# Reading a minibinder interface with a DUF3293 protein

The target is a DUF3293 domain-containing protein from Photobacterium aquae: MFKITQHPVYPCFAILTAFNPRSTVISNKENRLRHSQLTKELRRSGFSFESVVTCSPDGRWAEQGVMVAMDKSEACRVAARWEQNAIYWVENGELFLVPVLLAGFEQQSLGDWRGFLYT

The starting design is a 63-residue minibinder: MKKKLLNKYIKKYKKKVKKAKKKGVYSFDSDSDNDDPKYVFYLDKLGFTKALKEIQKIEKKKQ

Predicted starting complex, target first:
């Protein structure tokens, strides 16, 4: 038996950070202040989000961020305000790196988003 | 050509992630406030950005 249904549009979500603008490492104190302001902005705008961390596979580097359900274009606008070179976008289980301030690049699929999730 | 370089980088990166998941030992270890992430992702923004910029340099040299 086969059910014909509309594919769910969601979950689609962005992974955003305010850390290290333009991919320039700055102090932890400044980064945390930026993160606090980002979350305040999202709350003021009425977006639901979850707290996340993104990190290098060796665990030596990490950034605070958010997983937020918003349109990809809106996520890019937020990221541009926070001077981010790119964002992560998940759609239909596929994870993309989406250029924002990083000019001259197309978005790039990284594959299944769950492959990057720490469990 | 540029897609090949990027795909090669992504493939290598995914191998590193598989190793990290087997170890199960990557966390945001901070003595600061009670930052309690709901999710942790093996995503290295600085590394990806660096790789894209290197590929861009290679493209410019070919012009």
């Amino acid at each position: 038996m086969f059910k014909i249904t509309q594919h769910p549009v969601y979950p689609c979500f962005a992974i955003l950070t305010a850390f290290n603008p333009r991919s320039t490492v700055i102090s932890n104190k400044e980064n945390r202040l930026r993160h606090s302001q980002l979350t305040k902005e999202l709350r003021r705008s009425g977006f639901s989000f979850e707290s996340v961390v993104t990190c290098s596979p060796d665990g030596r580097w990490a950034e605070q961020g958010v997983m937020v359900a918003m349109d990809k274009s809106e996520a890019c606008r937020v990221a541009a305000r926070w001077e981010q070179n790119a964002i992560y976008w998940v759609e239909n289980g596929e994870l993309f790196l989406v250029p924002v301030l990083l000019a001259g690049f197309e978005q790039q699929s990284l594959g299944d988003w769950r492959g990057f999730l720490y469990t | 050509m540029k897609k090949k370089l990027l795909n090669k980088y992504i493939k290598k990166y995914k191998k590193k992630v598989k190793k990290a998941k087997k170890k199960g030992v990557y966390s945001f270890d901070s003595d600061s406030d009670n930052d309690d992430p709901k999710y942790v992702f093996y995503l290295d923004k600085l590394g990806f950005t660096k790789a894209l910029k290197e590929i861009q340099k290679i493209e410019k040299k070919k012009q």

The binder's strand runs between target residues S51–C55 and F116–Y118, pairing with both backbones. Its first helix lies against target P57, L110 and F116, and its second against Y88, L97 and F105.

All structures and outcomes here are computational predictions, not experimental findings. Each trial mutates the template, the best design so far, and is compared with it.

## Trial 1

Binder strand residue V40 rests on target Y118 and shares a backbone hydrogen bond with it. What does V40I do?

Result: The modelled interface is essentially unchanged, and the template stays. Isoleucine keeps both interactions, probably because it shares valine's strand-friendly β-branching.

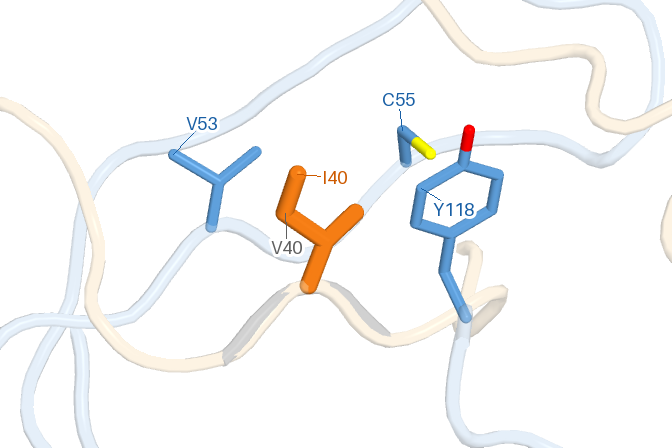
V40I near target V53, C55 and Y118, with the old side chain gray, the new one orange and target residues blue. These views use one predicted model apiece and draw its polar contacts as dashes; the description keeps to bonds found in a majority of the models.

## Trial 2

Binder loop residue D31 has no lasting target contact. Does D31S matter?

Result: It is predicted to be harmless but is not adopted. Serine only grazes target R32, while binder V25 gains contact with target D58.

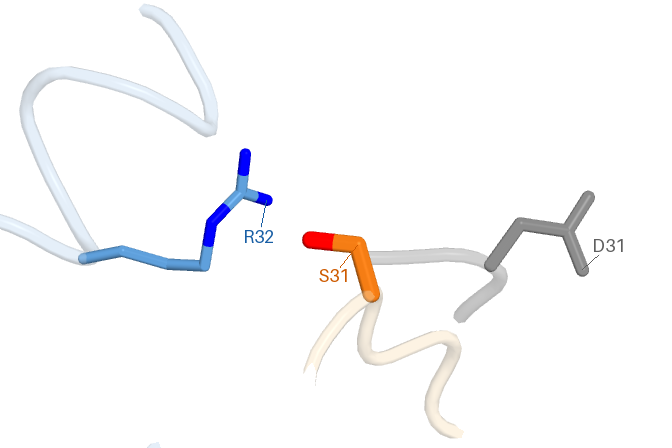
D31S near target R32, with the old binder overlaid on the new pose.

## Trial 3

T49, in the binder's second helix, brushes target S23 and N85. How does T49I fare?

Result: The modelled interface improves, and this becomes the template. Isoleucine meets target L102, plausibly a better partner for a nonpolar side chain. Binder K45 also trades its salt bridge with target E63 for contacts with A86.

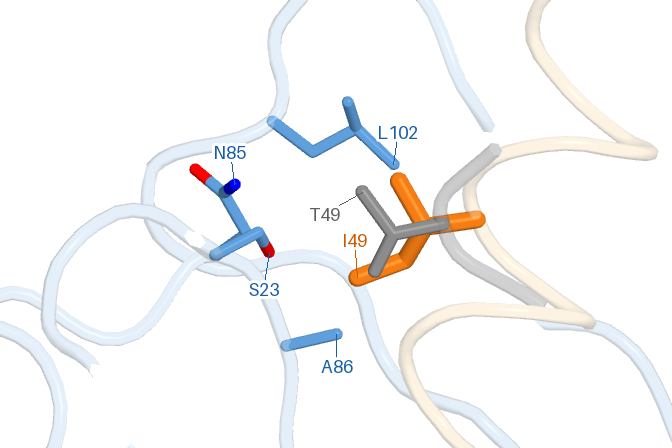
T49I with target S23, N85, A86 and L102.

## Trial 4

Binder loop residue N34 makes no consistent target contact. What follows from N34P?

Result: Predicted binding holds level, so the template stands. Proline merely skims target R32, and gains and losses elsewhere may cancel.

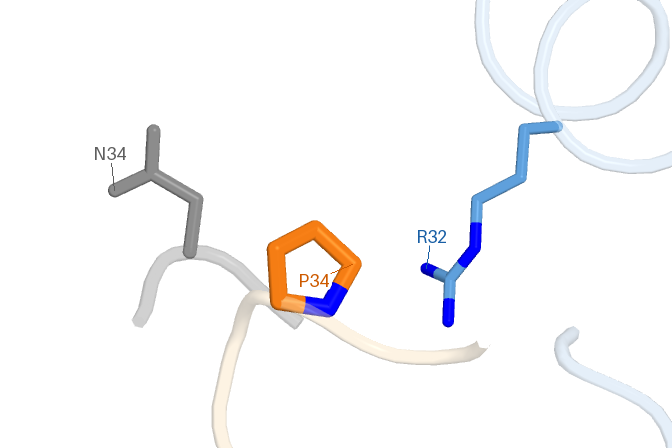
N34P near target R32, with the old binder overlaid on the new pose.

## Trial 5

Binder F28 lies against target V53, A62 and Q64. What happens with F28T?

Result: The mutation is predicted to be harmless and is set aside. Threonine hardly reaches V53 and A62, suggesting that the ring's packing contributes little.

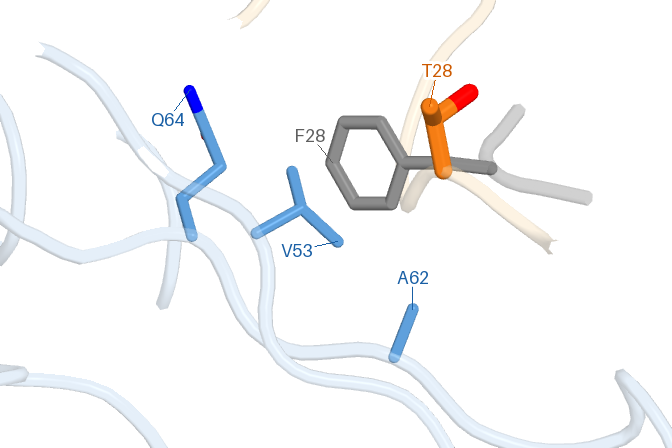
F28T with target V53, A62 and Q64.

## Trial 6

Binder Y26 touches target Y118, F28 is as before, K38 forms a salt bridge with E50, and K45 engages Q84, A86 and Y88. What about Y26Q/F28Y/K38R/K45R?

Result: The modelled interface is no better or worse, and the template remains. Q26 nearly leaves target Y118, Y28 shifts to G59 and R60, and R38 lacks the salt bridge. R45 adds bonds to target E63 and the F19 backbone, perhaps offsetting those losses.

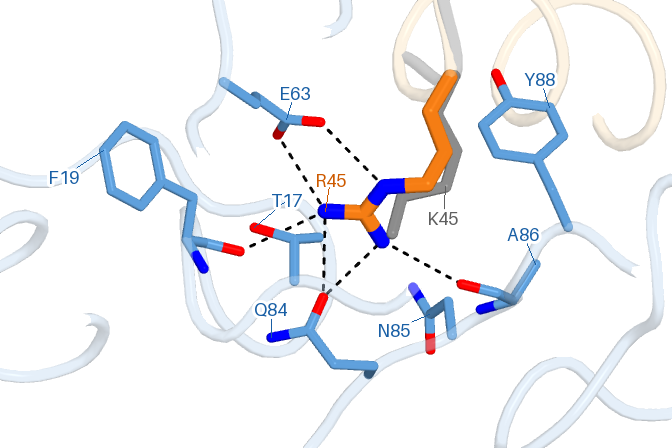
K45R with target F19, E63, Q84, A86 and Y88.

## Trial 7

Binder loop residue S27 only grazes target A62. What is the effect of S27P?

Result: The design is predicted to bind more tightly and becomes the template. Proline settles against target V53 and C55, while binder F28 lets go of A62 and Q64. The ring probably supplies nonpolar packing and stiffens the loop.

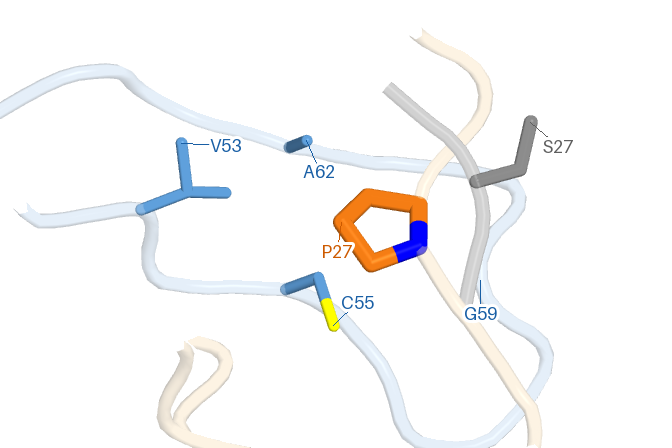
S27P with target V53, C55, G59 and A62.

## Trial 8

Binder D31 has no stable target contact in this template. How does D31S behave here?

Result: Again it is predicted to be harmless and is not kept. Serine scarcely meets target R32, so this position appears peripheral.

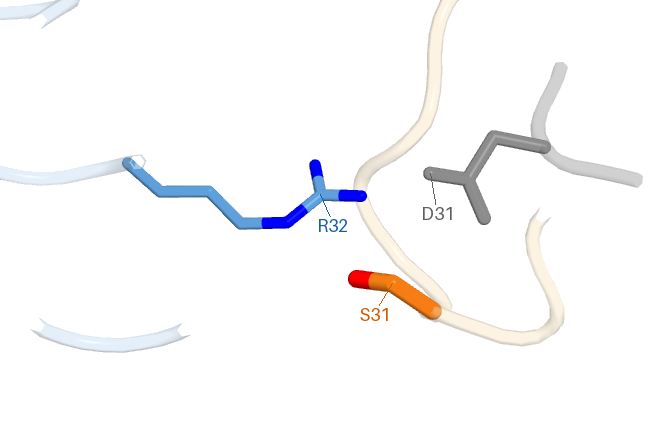
D31S beside target R32, with the old binder overlaid on the new pose.

## Trial 9

Binder K14 and K45 hydrogen-bond to target L110 and to Q84 and A86, respectively. F48 contacts target Y88, L97 and L110, and L52 contacts F105. What does K14R/K45E/F48L/L52K do?

Result: The modelled interface deteriorates sharply, and the set is dropped. Those hydrogen bonds vanish and L48 retains only target L110, although K52 adds a bond to the E106 backbone. Glutamate cannot donate hydrogen bonds as lysine does, and leucine covers less surface than phenylalanine. Either could contribute, but no mutation is isolated.

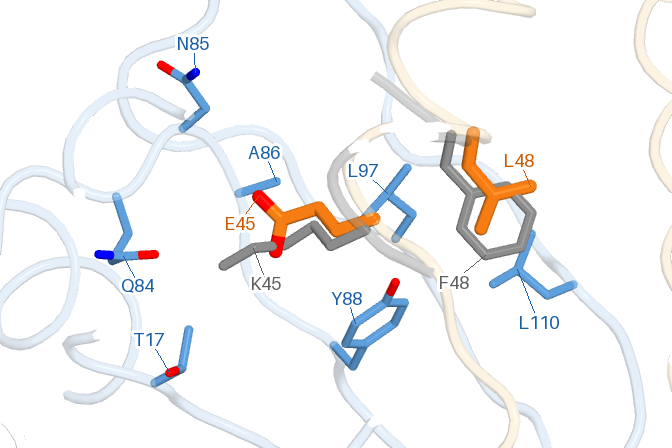
K45E/F48L with target Q84, A86, Y88, L97 and L110.

## Trial 10

Binder L43 nestles among target T54, Y88, L95 and F116 and pairs with the C55 backbone. How does L43Q fare?

Result: It is predicted to be very harmful and is discarded. No reliable binding arrangement emerges, probably because a polar amide is costly to bury in this largely hydrophobic pocket.

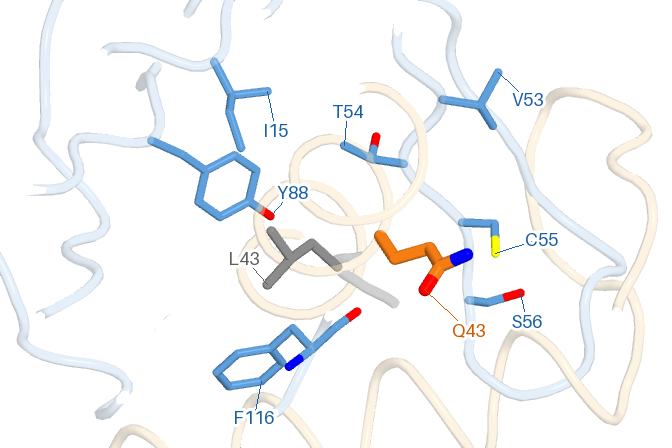
L43Q with target T54, C55, Y88 and F116, the variant overlaid on the earlier pose.

## Trial 11

Binder V40 still touches target Y118 and pairs with its backbone. What does V40M change?

Result: Predicted binding is much weaker, so valine stays. Methionine contacts target D58 instead, both Y118 interactions disappear, and binder P27 loses target V53. Since isoleucine is tolerated, β-branching may help hold the strand in place.

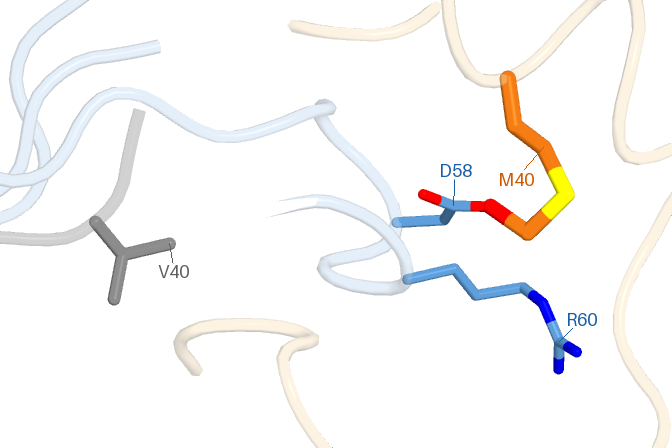
V40M with target D58 and R60, the old binder overlaid on the new pose.

## Trial 12

Binder L6 touches target Q108, G24 brushes Y118, and F28 and S32 have no dependable contacts. What comes of L6I/G24K/F28T/S32V?

Result: The set is predicted to be helpful, and all four enter the template. I6 adds target F105, K24 and T28 hydrogen-bond to the T119 and G59 backbones respectively, and V32 covers V53, A62 and Q64. Better loop anchoring is a plausible reason, but no single mutation can be credited; F28T alone was neutral on an earlier template.

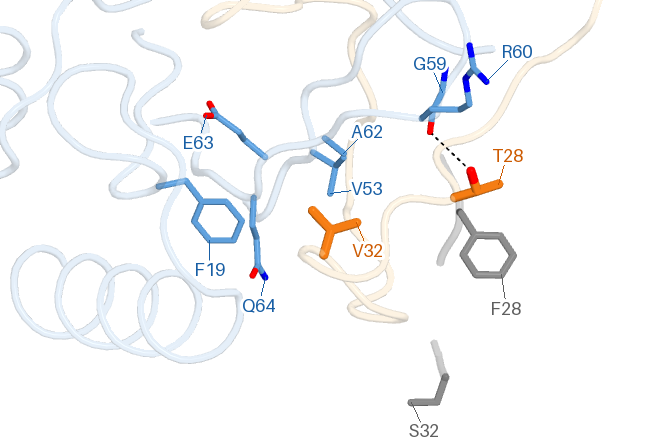
S32V/F28T with target V53, G59, A62 and Q64, the old binder overlaid on the new pose.

## Trial 13

Binder K3 hydrogen-bonds to target Q108, K21 to the R114 and L117 backbones, and K24 to the T119 backbone. K38 touches target E50 and pairs with S51. What about K3S/K21E/K24W/K38N?

Result: The modelled interface deteriorates severely, and the template is retained. The prediction finds no convincing placement. Losing the lysines' hydrogen bonds and positive charge may be responsible, though their separate roles are unresolved.

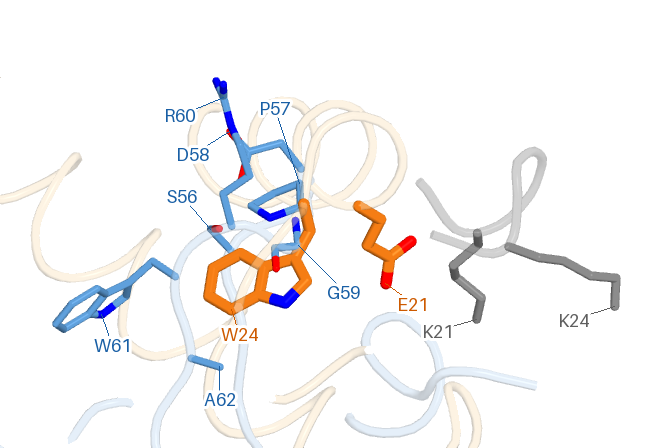
K21E/K24W near target S56–A62, with the variant overlaid on the earlier pose.

## Trial 14

Q56, in the binder's second helix, touches target F105 and hydrogen-bonds to the A103 backbone. Does Q56K make a difference?

Result: Predicted binding is about the same, and glutamine stays. Lysine keeps target F105 and bonds to the G104 backbone instead, apparently an even exchange.

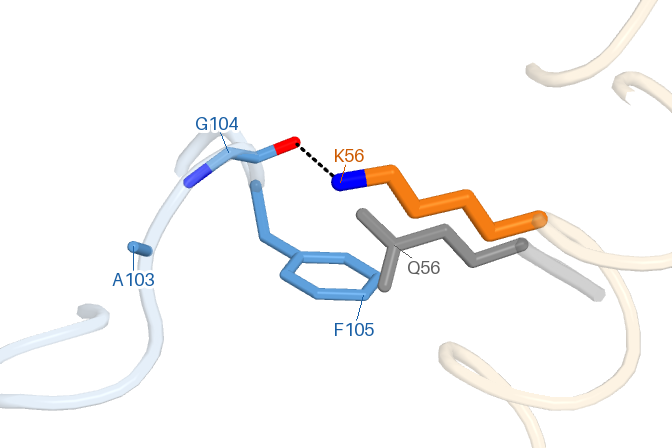
Q56K with target A103, G104 and F105.

## Trial 15

Binder Y26 touches target Y118, D31 touches N28, and F48 touches L97 and L110. F41 sits among target I15, M67, W113, F116 and L117. What does Y26K/D31S/F41L/F48M do?

Result: Together they are predicted to be harmless, leaving the template unchanged. L41 loses target I15 and M67 but keeps its backbone pairing. K26 retains target Y118, M48 adds Y88, and S31 hydrogen-bonds to R32 and A62. Keeping 41 and 48 hydrophobic probably preserves enough packing.

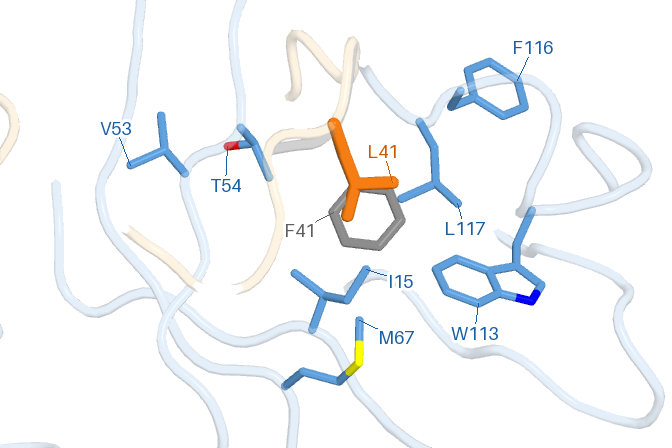
F41L with target I15, M67, W113, F116 and L117.

## Trial 16

Binder P37 contacts target V52 and V53, L43 occupies its pocket, D44 touches S56, and L52 touches F105. How does P37Q/L43Y/D44Q/L52M fare?

Result: The design is predicted to bind far more weakly and is rejected. Yet Q37 gains hydrogen bonds, Y43 adds target I15 and W113, Q44 adds W61, and M52 keeps F105. The contacts do not explain the decline. Crowding by tyrosine or loss of proline's rigidity is possible, but neither is tested alone.

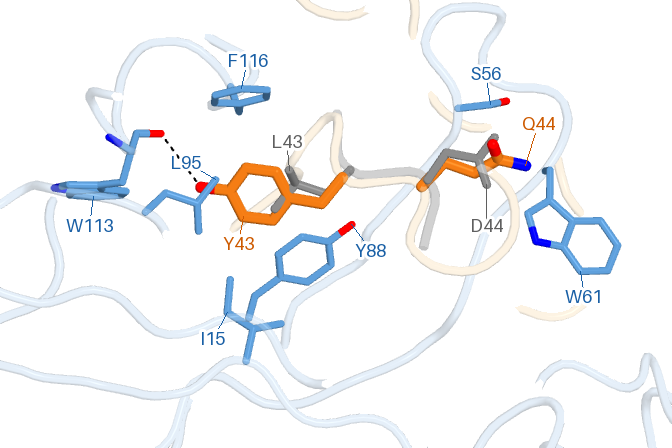
L43Y/D44Q with target I15, S56, W61, Y88, L95, W113 and F116.

## What this target wants

The best design comes from trial 12 and carries L6I/G24K/S27P/F28T/S32V/T49I: MKKKLINKYIKKYKKKVKKAKKKKVYPTDSDVDNDDPKYVFYLDKLGFIKALKEIQKIEKKKQ

Its modelled interface is confident and far better than the starting one.

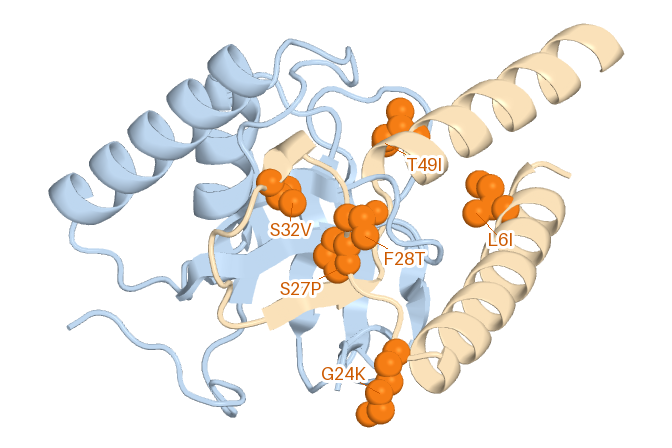
The final complex, with the target pale blue, the binder pale orange and side chains that differ from the start as orange spheres.

The predictions favor a binder whose residues 38–43 pair with the target backbone on both sides. They support a β-branched residue at binder position 40, leucine at 43, and hydrophobic side chains at 41 and 48, where leucine and methionine, respectively, are tolerated together.

Around this core, the predictions favor proline at binder position 27, against target V53 and C55, and isoleucine at 49, although its contact with target L102 does not persist. Binder I6, K24, T28 and V32 are supported as a group. Hydrogen-bond donors such as lysine appear to suit binder positions 14, 21 and 45, which face target backbone, while 31, 34 and 56 tolerate the changes tried.

The clearest mutations to avoid are V40M and L43Q. Acidic residues at binder 21 or 45 and tyrosine at 43 are suspect, but appear only in combinations. Extra contacts alone do not ensure tighter predicted binding.